Student: The target is CARD domain and Death-like domain-containing protein: MQASPISTSIPLPFSKSLNEIKAEQAINLDILRVKLVGISMKDIVPMLVSRRVLKSYEMNEVYSKENSKEQIETLINILQTKNHWMGPFIDSLIRNGQFALVRELIDESNVNRSTSESPK

The starting nanobody, numbered sequentially along its chain, is: EVQLVESGGGVVQPGGSLRLSCAASGSSLSNYFLYWYRQAAGIERELIATIYPKGGIWYVDSVKGRFTISRDNSENTMYLQMNSLRAEDTGLYYCAAADESSKKDTEYWGQGTLVTVSS

Backbone model:
């Protein structure tokens, strides 16, 4: 018996399980913990709220942290609970001229996709 | 200075296909991040696909498997092949280009091409 996909009306991409999709997302988030150093959360978070990835109280929790490292960690922990955050996140990076990070995210996504096959 | 001109938009029935082109003049696109946005009436622009100089590609989930971004550096043109079109794909499609080392002020945009998917 197979585990259910994300929904019956949306097929699993590339025949991957929900667990494998979540694991790949977690790897991308771990990379962001390192790569967001030196980027102000005030340049990223407003678009995530505007695009309804974050709620206003989640924005306030991120901004309430004492330093940028804690702000980054808080943001990453919140994003682990969200769906469909990558598009708005990449868009915010582009709007703020962070093209090196955009390239790194795309490269990591492509490596994971090109080496990954997930029979069920 | 780069100028971008989109073409290929039009009216199509659900399930149909269109190919958008983004032709550049003024400079070669070979060293640029290239991307497509779409904007439906009454909502903010949505990034849907990007391709950077070494060929790395990203798509938003709603278009994966249906849309294909590509570039042809010899024709200085980016493309978006759109298959299996749906009503929610209706909108104004913009291409854009930016240098990897650039800030926002070196970003170039096209004028947009309209795609209407209606039954």
């Amino acid at each position: 018996m197979q585990a259910s996909p994300i929904s019956t009306s949306i097929p699993l991409p590339f025949s991957k399980s929900l667990n494998e999709i979540k694991a790949e997302q977690a790897i991308n988030l771990d990379i962001l913990r390192v790569k967001l150093v030196g980027i102000s959360m005030k340049d990223i978070v407003p678009m995530l709220v505007s695009r309804r990835v974050l709620k206003s109280y989640e924005m306030n929790e991120v901004y309430s942290k004492e330093n940028s490292k804690e702000q980054i960690e808080t943001l990453i922990n919140i994003l682990q609970t969200k769906n469909h955050w990558m598009g708005p996140f990449i868009d915010s990076l582009i709007r703020n001229g962070q093209f090196a990070l955009v390239r790194e995210l795309i490269d990591e996504s492509n490596v994971n996709r090109s080496t990954s096959e997930s029979p069920k | 200075e780069v100028q971008l001109v989109e073409s290929g938009g039009g009216v199509v029935q659900p399930g149909g296909s269109l190919r958008l082109s983004c032709a550049a003049s003024g400079s070669s696109l070979s060293n640029y991040f290239l991307y497509w946005y779409r904007q439906a009436a009454g909502i903010e622009r949505e990034l849907i696909a990007t391709i950077y100089p070494k060929g790395g590609i990203w798509y938003v989930d709603s278009v994966k498997g249906r849309f294909t971004i590509s570039r042809d550096n010899s024709e200085n043109t980016m493309y978006l092949q759109m298959n299996s079109l749906r009503a929610e794909d209706t909108g104004l499609y913009y291409c854009a280009a930016a240098d990897e080392s650039s800030k926002k002020d070196t970003e170039y945009w096209g004028q947009g091409t309209l795609v209407t998917v209606s039954s």

Tutor: All structures here, and all verdicts on whether binding rises, falls or holds, are computed rather than measured.

Student: Is the binder's p.Gly56Trp variant expected to bind less well than the starting design, our reference?

Tutor: Yes, far weaker binding is predicted. Gly56 in CDR2 only grazes the target's Ile106 and Asn110, and with tryptophan the binder cannot be placed reliably. Perhaps the large ring does not fit, or the loop needs glycine's backbone flexibility. Gly56 stays.

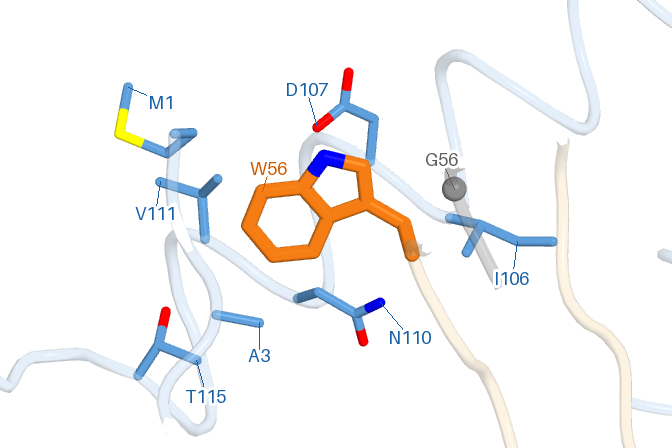
The p.Gly56Trp site near target Ile106, Asp107 and Asn110, with the old residue gray, the new one orange and target residues blue. Here and below, any dashes link polar atoms that lie close in one sampled model; the description keeps to bonds found in a majority of the models.

Student: Does p.Phe33Leu strengthen or weaken the modelled complex?

Tutor: It is predicted to do neither. Phe33 in CDR1 rests against the target's Phe99, Val102 and Arg103, while the smaller leucine reaches only Phe99. The binder's Tyr52 trades target Asp107 for Val102 and hydrogen bonds to the target backbone, which may compensate. A tie leaves the reference unchanged.

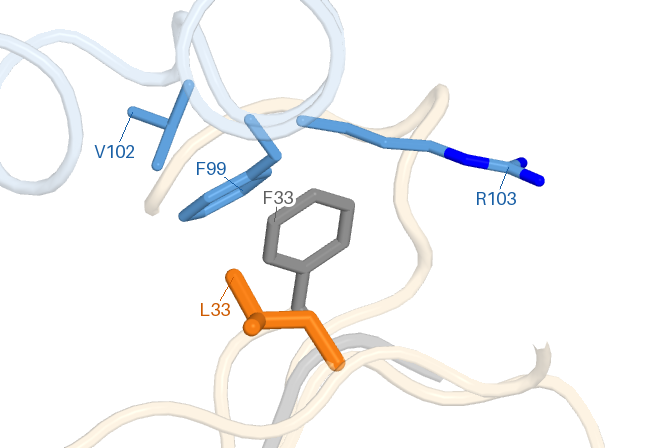
The p.Phe33Leu site with target Phe99, Val102 and Arg103.

Student: How does computed binding shift, if at all, with p.Lys104Gln?

Tutor: No shift is predicted. Lys104 in CDR3 lies against the target's Arg95 and Asn96, whereas glutamine finds no lasting partner, so those contacts seem to contribute little.

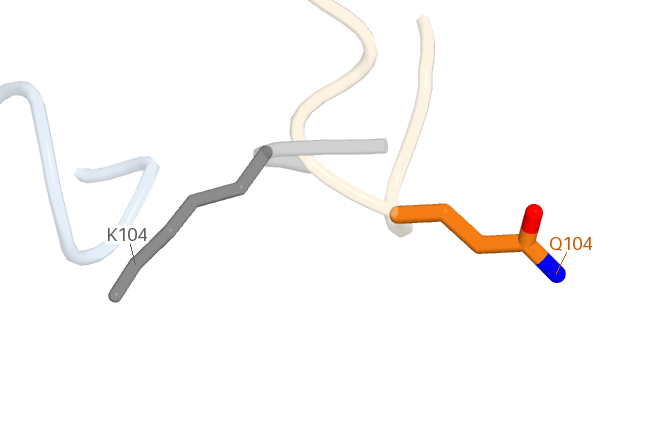
The p.Lys104Gln site, with the old binder overlaid on the new pose.

Student: Tell me whether p.Ala98Gly together with p.Glu107Leu leaves modelled binding better or worse than the reference.

Tutor: Better, by prediction, and both CDR3 substitutions enter the reference. Glycine loses alanine's contact with target Phe99. Position 107 exchanges a salt bridge to target Arg95 for packing against target Ile94, and the binder's Trp109 settles against Arg95. Covering a hydrophobic side chain may be worth more than the charge pair, but neither substitution is tested alone.

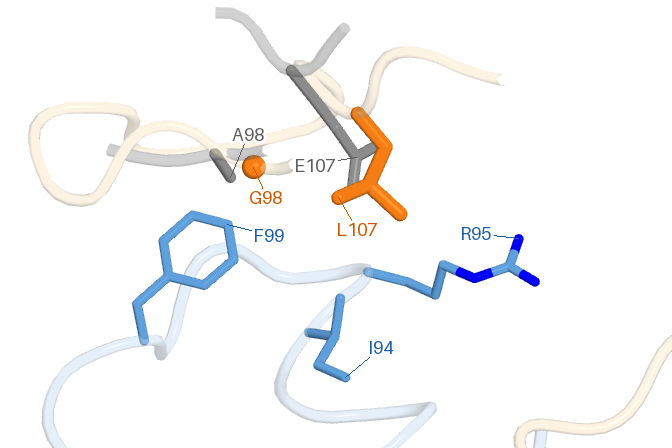
The p.Ala98Gly and p.Glu107Leu sites with target Ile94, Arg95 and Phe99.

Student: Is p.Ile57Thr predicted to make this a weaker binder?

Tutor: Not weaker, just equivalent in the model, so Ile57 stays. Either residue at this CDR2 position hydrogen-bonds to target Asn110 through its backbone, which probably makes the side chain less important.

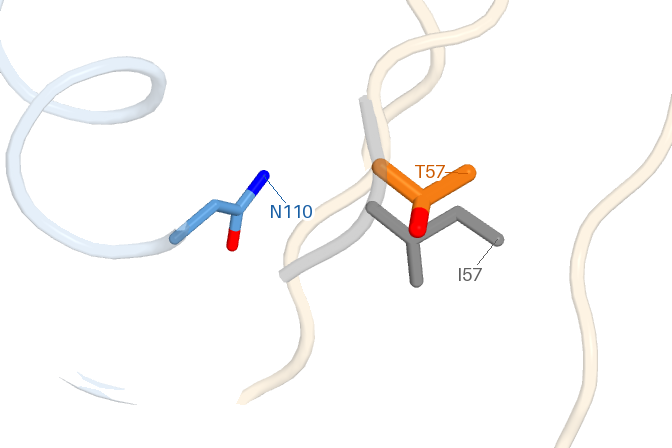
The p.Ile57Thr site with target Asn110.

Student: Would the p.Trp58Phe variant be expected to bind less well than the reference?

Tutor: No, better binding is expected, and Phe58 is carried forward. Both rings at this CDR2 position cover the target's Met86, Gly87, Ile90 and Ile106. The binder's Leu47 gains a backbone hydrogen bond to target Asp91, while its Trp109 leaves target Arg95. The smaller ring may seat the binder better on this hydrophobic patch.

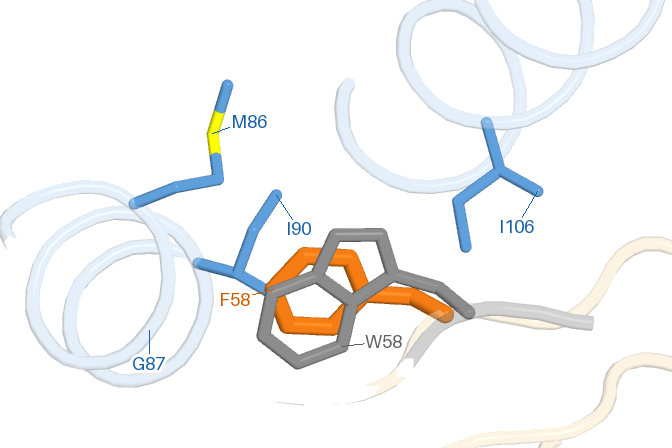
The p.Trp58Phe site with target Met86, Gly87, Ile90 and Ile106.

Student: Does p.Ser102Asp strengthen or weaken the predicted complex?

Tutor: Neither, as modelled, so Ser102 stays. This CDR3 serine touches target Phe99, but the charged aspartate holds no steady contact. The binder shifts and its Glu100 meets target Ala100, possibly offsetting the loss.

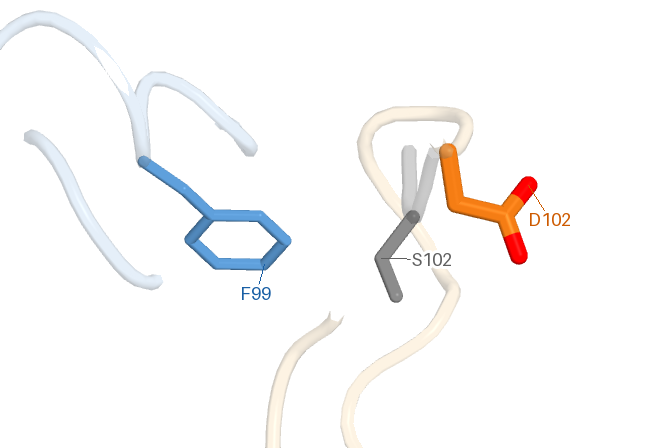
The p.Ser102Asp site with target Phe99.

Student: Can you tell me how modelled binding shifts, if at all, with p.Asp105Asn?

Tutor: Predicted binding doesn't shift, although the pose does. Asp105 in CDR3 shares a backbone-to-backbone hydrogen bond with target Arg95, and asparagine instead lies against target Gly97. The exchange looks even, and the reference stands.

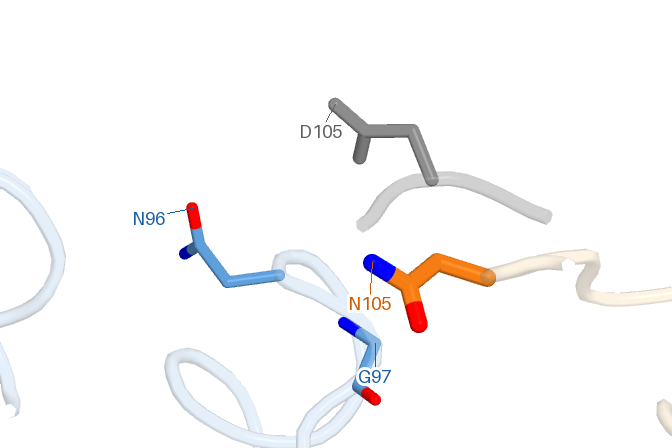
The p.Asp105Asn site with target Asn96 and Gly97, the old binder overlaid on the new pose.

Student: Tell me whether p.Phe33Leu leaves predicted binding better or worse when made in the present reference.

Tutor: Neither; computed binding looks about equal, and Phe33 remains. Leucine keeps target Phe99 but loses target Arg103. In the shifted pose, the binder's Glu100 packs against that arginine, perhaps making up the difference.

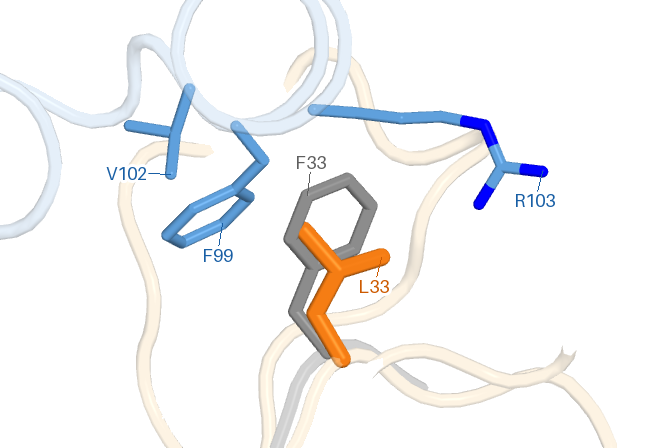
The p.Phe33Leu site beside target Phe99, Val102 and Arg103.

Student: I wonder whether p.Phe58Ser with p.Glu100Tyr is expected to make a weaker binder.

Tutor: Yes, a far weaker one by prediction, with no dependable pose, so both are dropped. Small, polar serine cannot replace a ring spanning target Met86, Gly87, Ile90 and Ile106, and tyrosine cannot form the salt bridge from Glu100 in CDR3 to target Arg103. This round cannot separate the two effects.

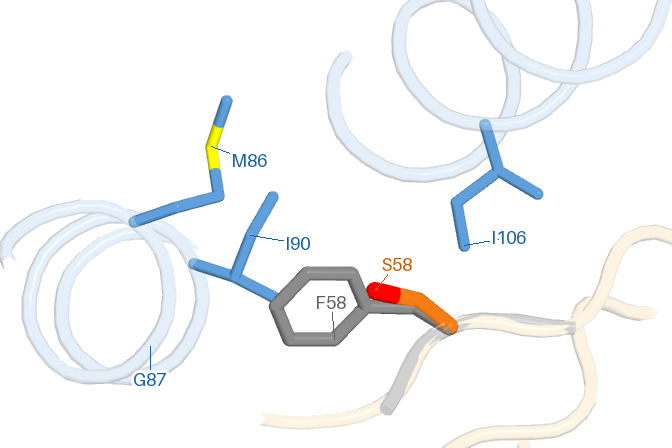
The p.Phe58Ser site with target Met86, Gly87, Ile90 and Ile106, the variant overlaid on the earlier pose.

Student: Is weaker binding predicted for p.Phe58Ile?

Tutor: Yes, much weaker binding is expected, and Phe58 stays. Of the target patch under phenylalanine, isoleucine reaches only Ile106, and the pose moves. Hydrophobicity alone appears insufficient. Since tryptophan and phenylalanine both span the patch, a broad, flat ring is probably what matters.

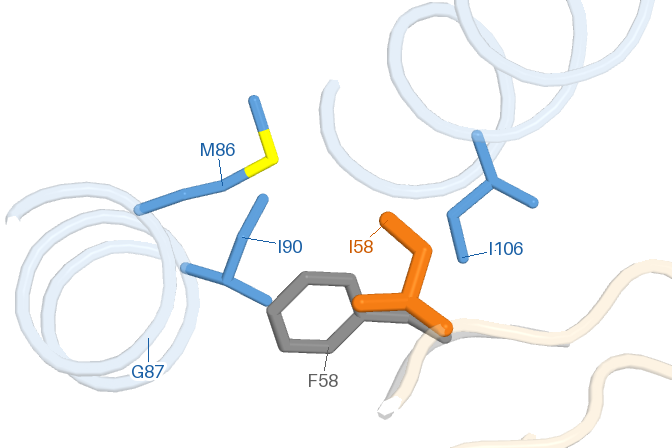
The p.Phe58Ile site with target Met86, Gly87, Ile90 and Ile106.

Student: Does p.Glu100Asp strengthen or weaken the modelled complex?

Tutor: It is expected to do neither, so Glu100 stays. The shorter aspartate loses the salt bridge to target Arg103 and merely brushes target Phe99 and Ala100. That bridge seems dispensable, which points toward position 58 as the likelier cause of the loss with the serine and tyrosine pair.

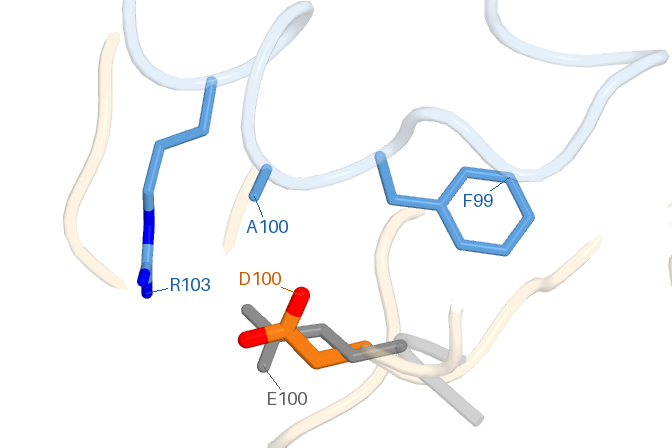
The p.Glu100Asp site with target Phe99, Ala100 and Arg103.

Student: How does computed binding shift, if at all, with p.Lys104Asp?

Tutor: It doesn't in the prediction, and the reference stands. Lysine's contact with target Asn96 disappears, and aspartate makes no stable replacement. With positive, neutral and negative residues all tolerated, charge here seems unimportant.

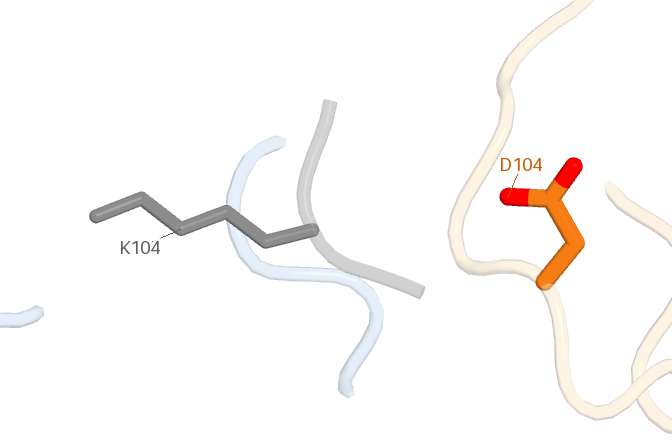
The p.Lys104Asp site, with the old binder overlaid on the new pose.

Student: Tell me whether p.Asp105Glu leaves predicted binding better or worse.

Tutor: Neither; modelled binding is about equal, so Asp105 stays. Like asparagine, glutamate gives up the backbone bond to target Arg95 and rests on target Gly97. This stretch of CDR3 apparently rearranges at little cost.

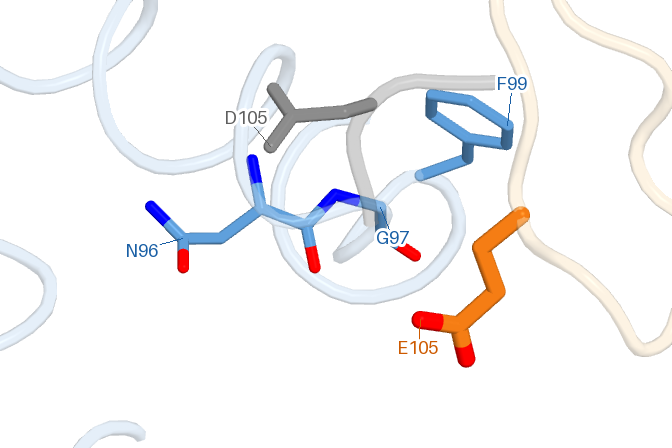
The p.Asp105Glu site with target Asn96, Gly97 and Phe99, the old binder overlaid on the new pose.

Student: Might p.Tyr52Val be expected to make this a weaker binder?

Tutor: Not weaker; it is predicted to be stronger, and becomes the reference. Tyr52 in CDR2 leans on target Arg103, while valine touches both Arg103 and Ile106. The binder's Phe33, Thr50 and Pro53 also gain contacts with target Val102, Ile106 and Arg103, respectively. Removing the bulky ring plausibly lets these loops close in on the target helix.

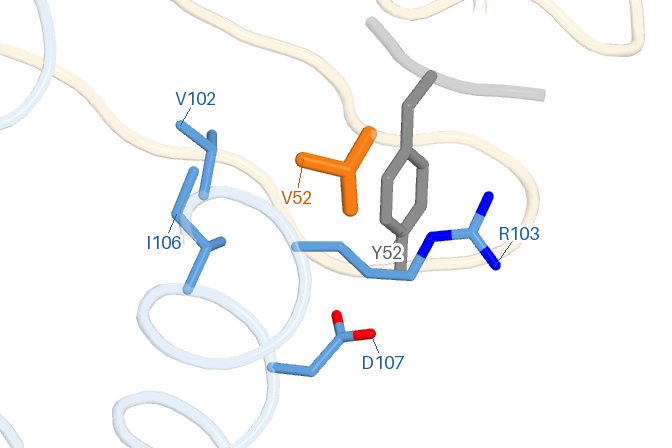
The p.Tyr52Val site with target Val102, Arg103, Ile106 and Asp107.

Student: Is the p.Thr50Met variant predicted to bind less well than the reference?

Tutor: No, comparable binding is expected, and Thr50 stays. Methionine keeps this CDR2 position's contact with target Ile106 and adds target Val102, but the binder's Phe33 loses Val102. The contact may simply pass between neighbors.

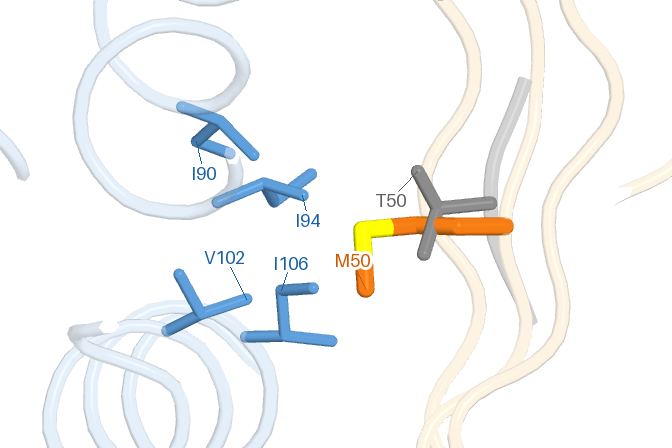
The p.Thr50Met site with target Ile90, Ile94, Val102 and Ile106.

Student: With Val52 in place, does p.Phe33Leu strengthen or weaken the predicted complex?

Tutor: It strengthens the modelled complex and is kept. Leucine now reaches target Phe99, Val102 and Arg103, just as phenylalanine does, whereas in earlier rounds it touches only Phe99. Val52 probably lets the smaller side chain come close enough. Some contacts elsewhere are lost, though, so contacts alone do not explain the gain.

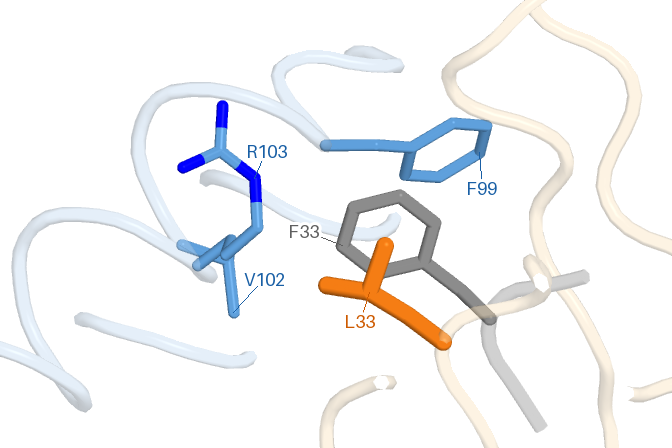
The p.Phe33Leu site alongside target Phe99, Val102 and Arg103.

Student: Which design is best overall?

Tutor: The one carrying p.Phe33Leu, p.Tyr52Val, p.Trp58Phe, p.Ala98Gly and p.Glu107Leu. It is predicted to bind far better than the start, with a confidently modelled interface.

Its sequence is: EVQLVESGGGVVQPGGSLRLSCAASGSSLSNYLLYWYRQAAGIERELIATIVPKGGIFYVDSVKGRFTISRDNSENTMYLQMNSLRAEDTGLYYCAAGDESSKKDTLYWGQGTLVTVSS

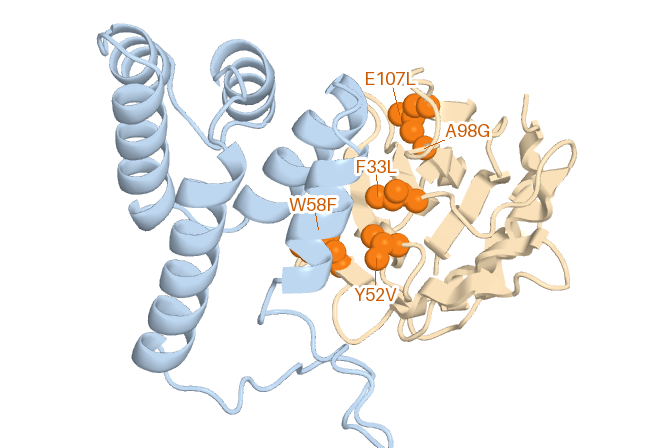
The whole final complex, with the target pale blue, the binder pale orange and side chains that differ from the start as orange spheres.

Student: What does this target want from a binder?

Tutor: The predictions favor closely fitted hydrophobic side chains against its helices. Binder position 58 needs an aromatic ring, preferably phenylalanine, over target Met86, Gly87, Ile90 and Ile106. A compact valine at 52 suits target Arg103 and Ile106, and with it present, leucine at 33 suits target Phe99, Val102 and Arg103. Leucine at 107, against target Ile94 and Phe99, is favored together with glycine at 98.

The binder's Tyr35, Tyr37 and Leu47 cover the area around target Asp91 and Ile94, while its Glu46 and Asp61 pair with target Arg51 and His84, though substitutions there are untested. The polar and charged swaps at binder positions 102, 104 and 105 bring no predicted gain. Above all, the predictions favor avoiding a bulky replacement for Gly56 and keeping the ring at 58.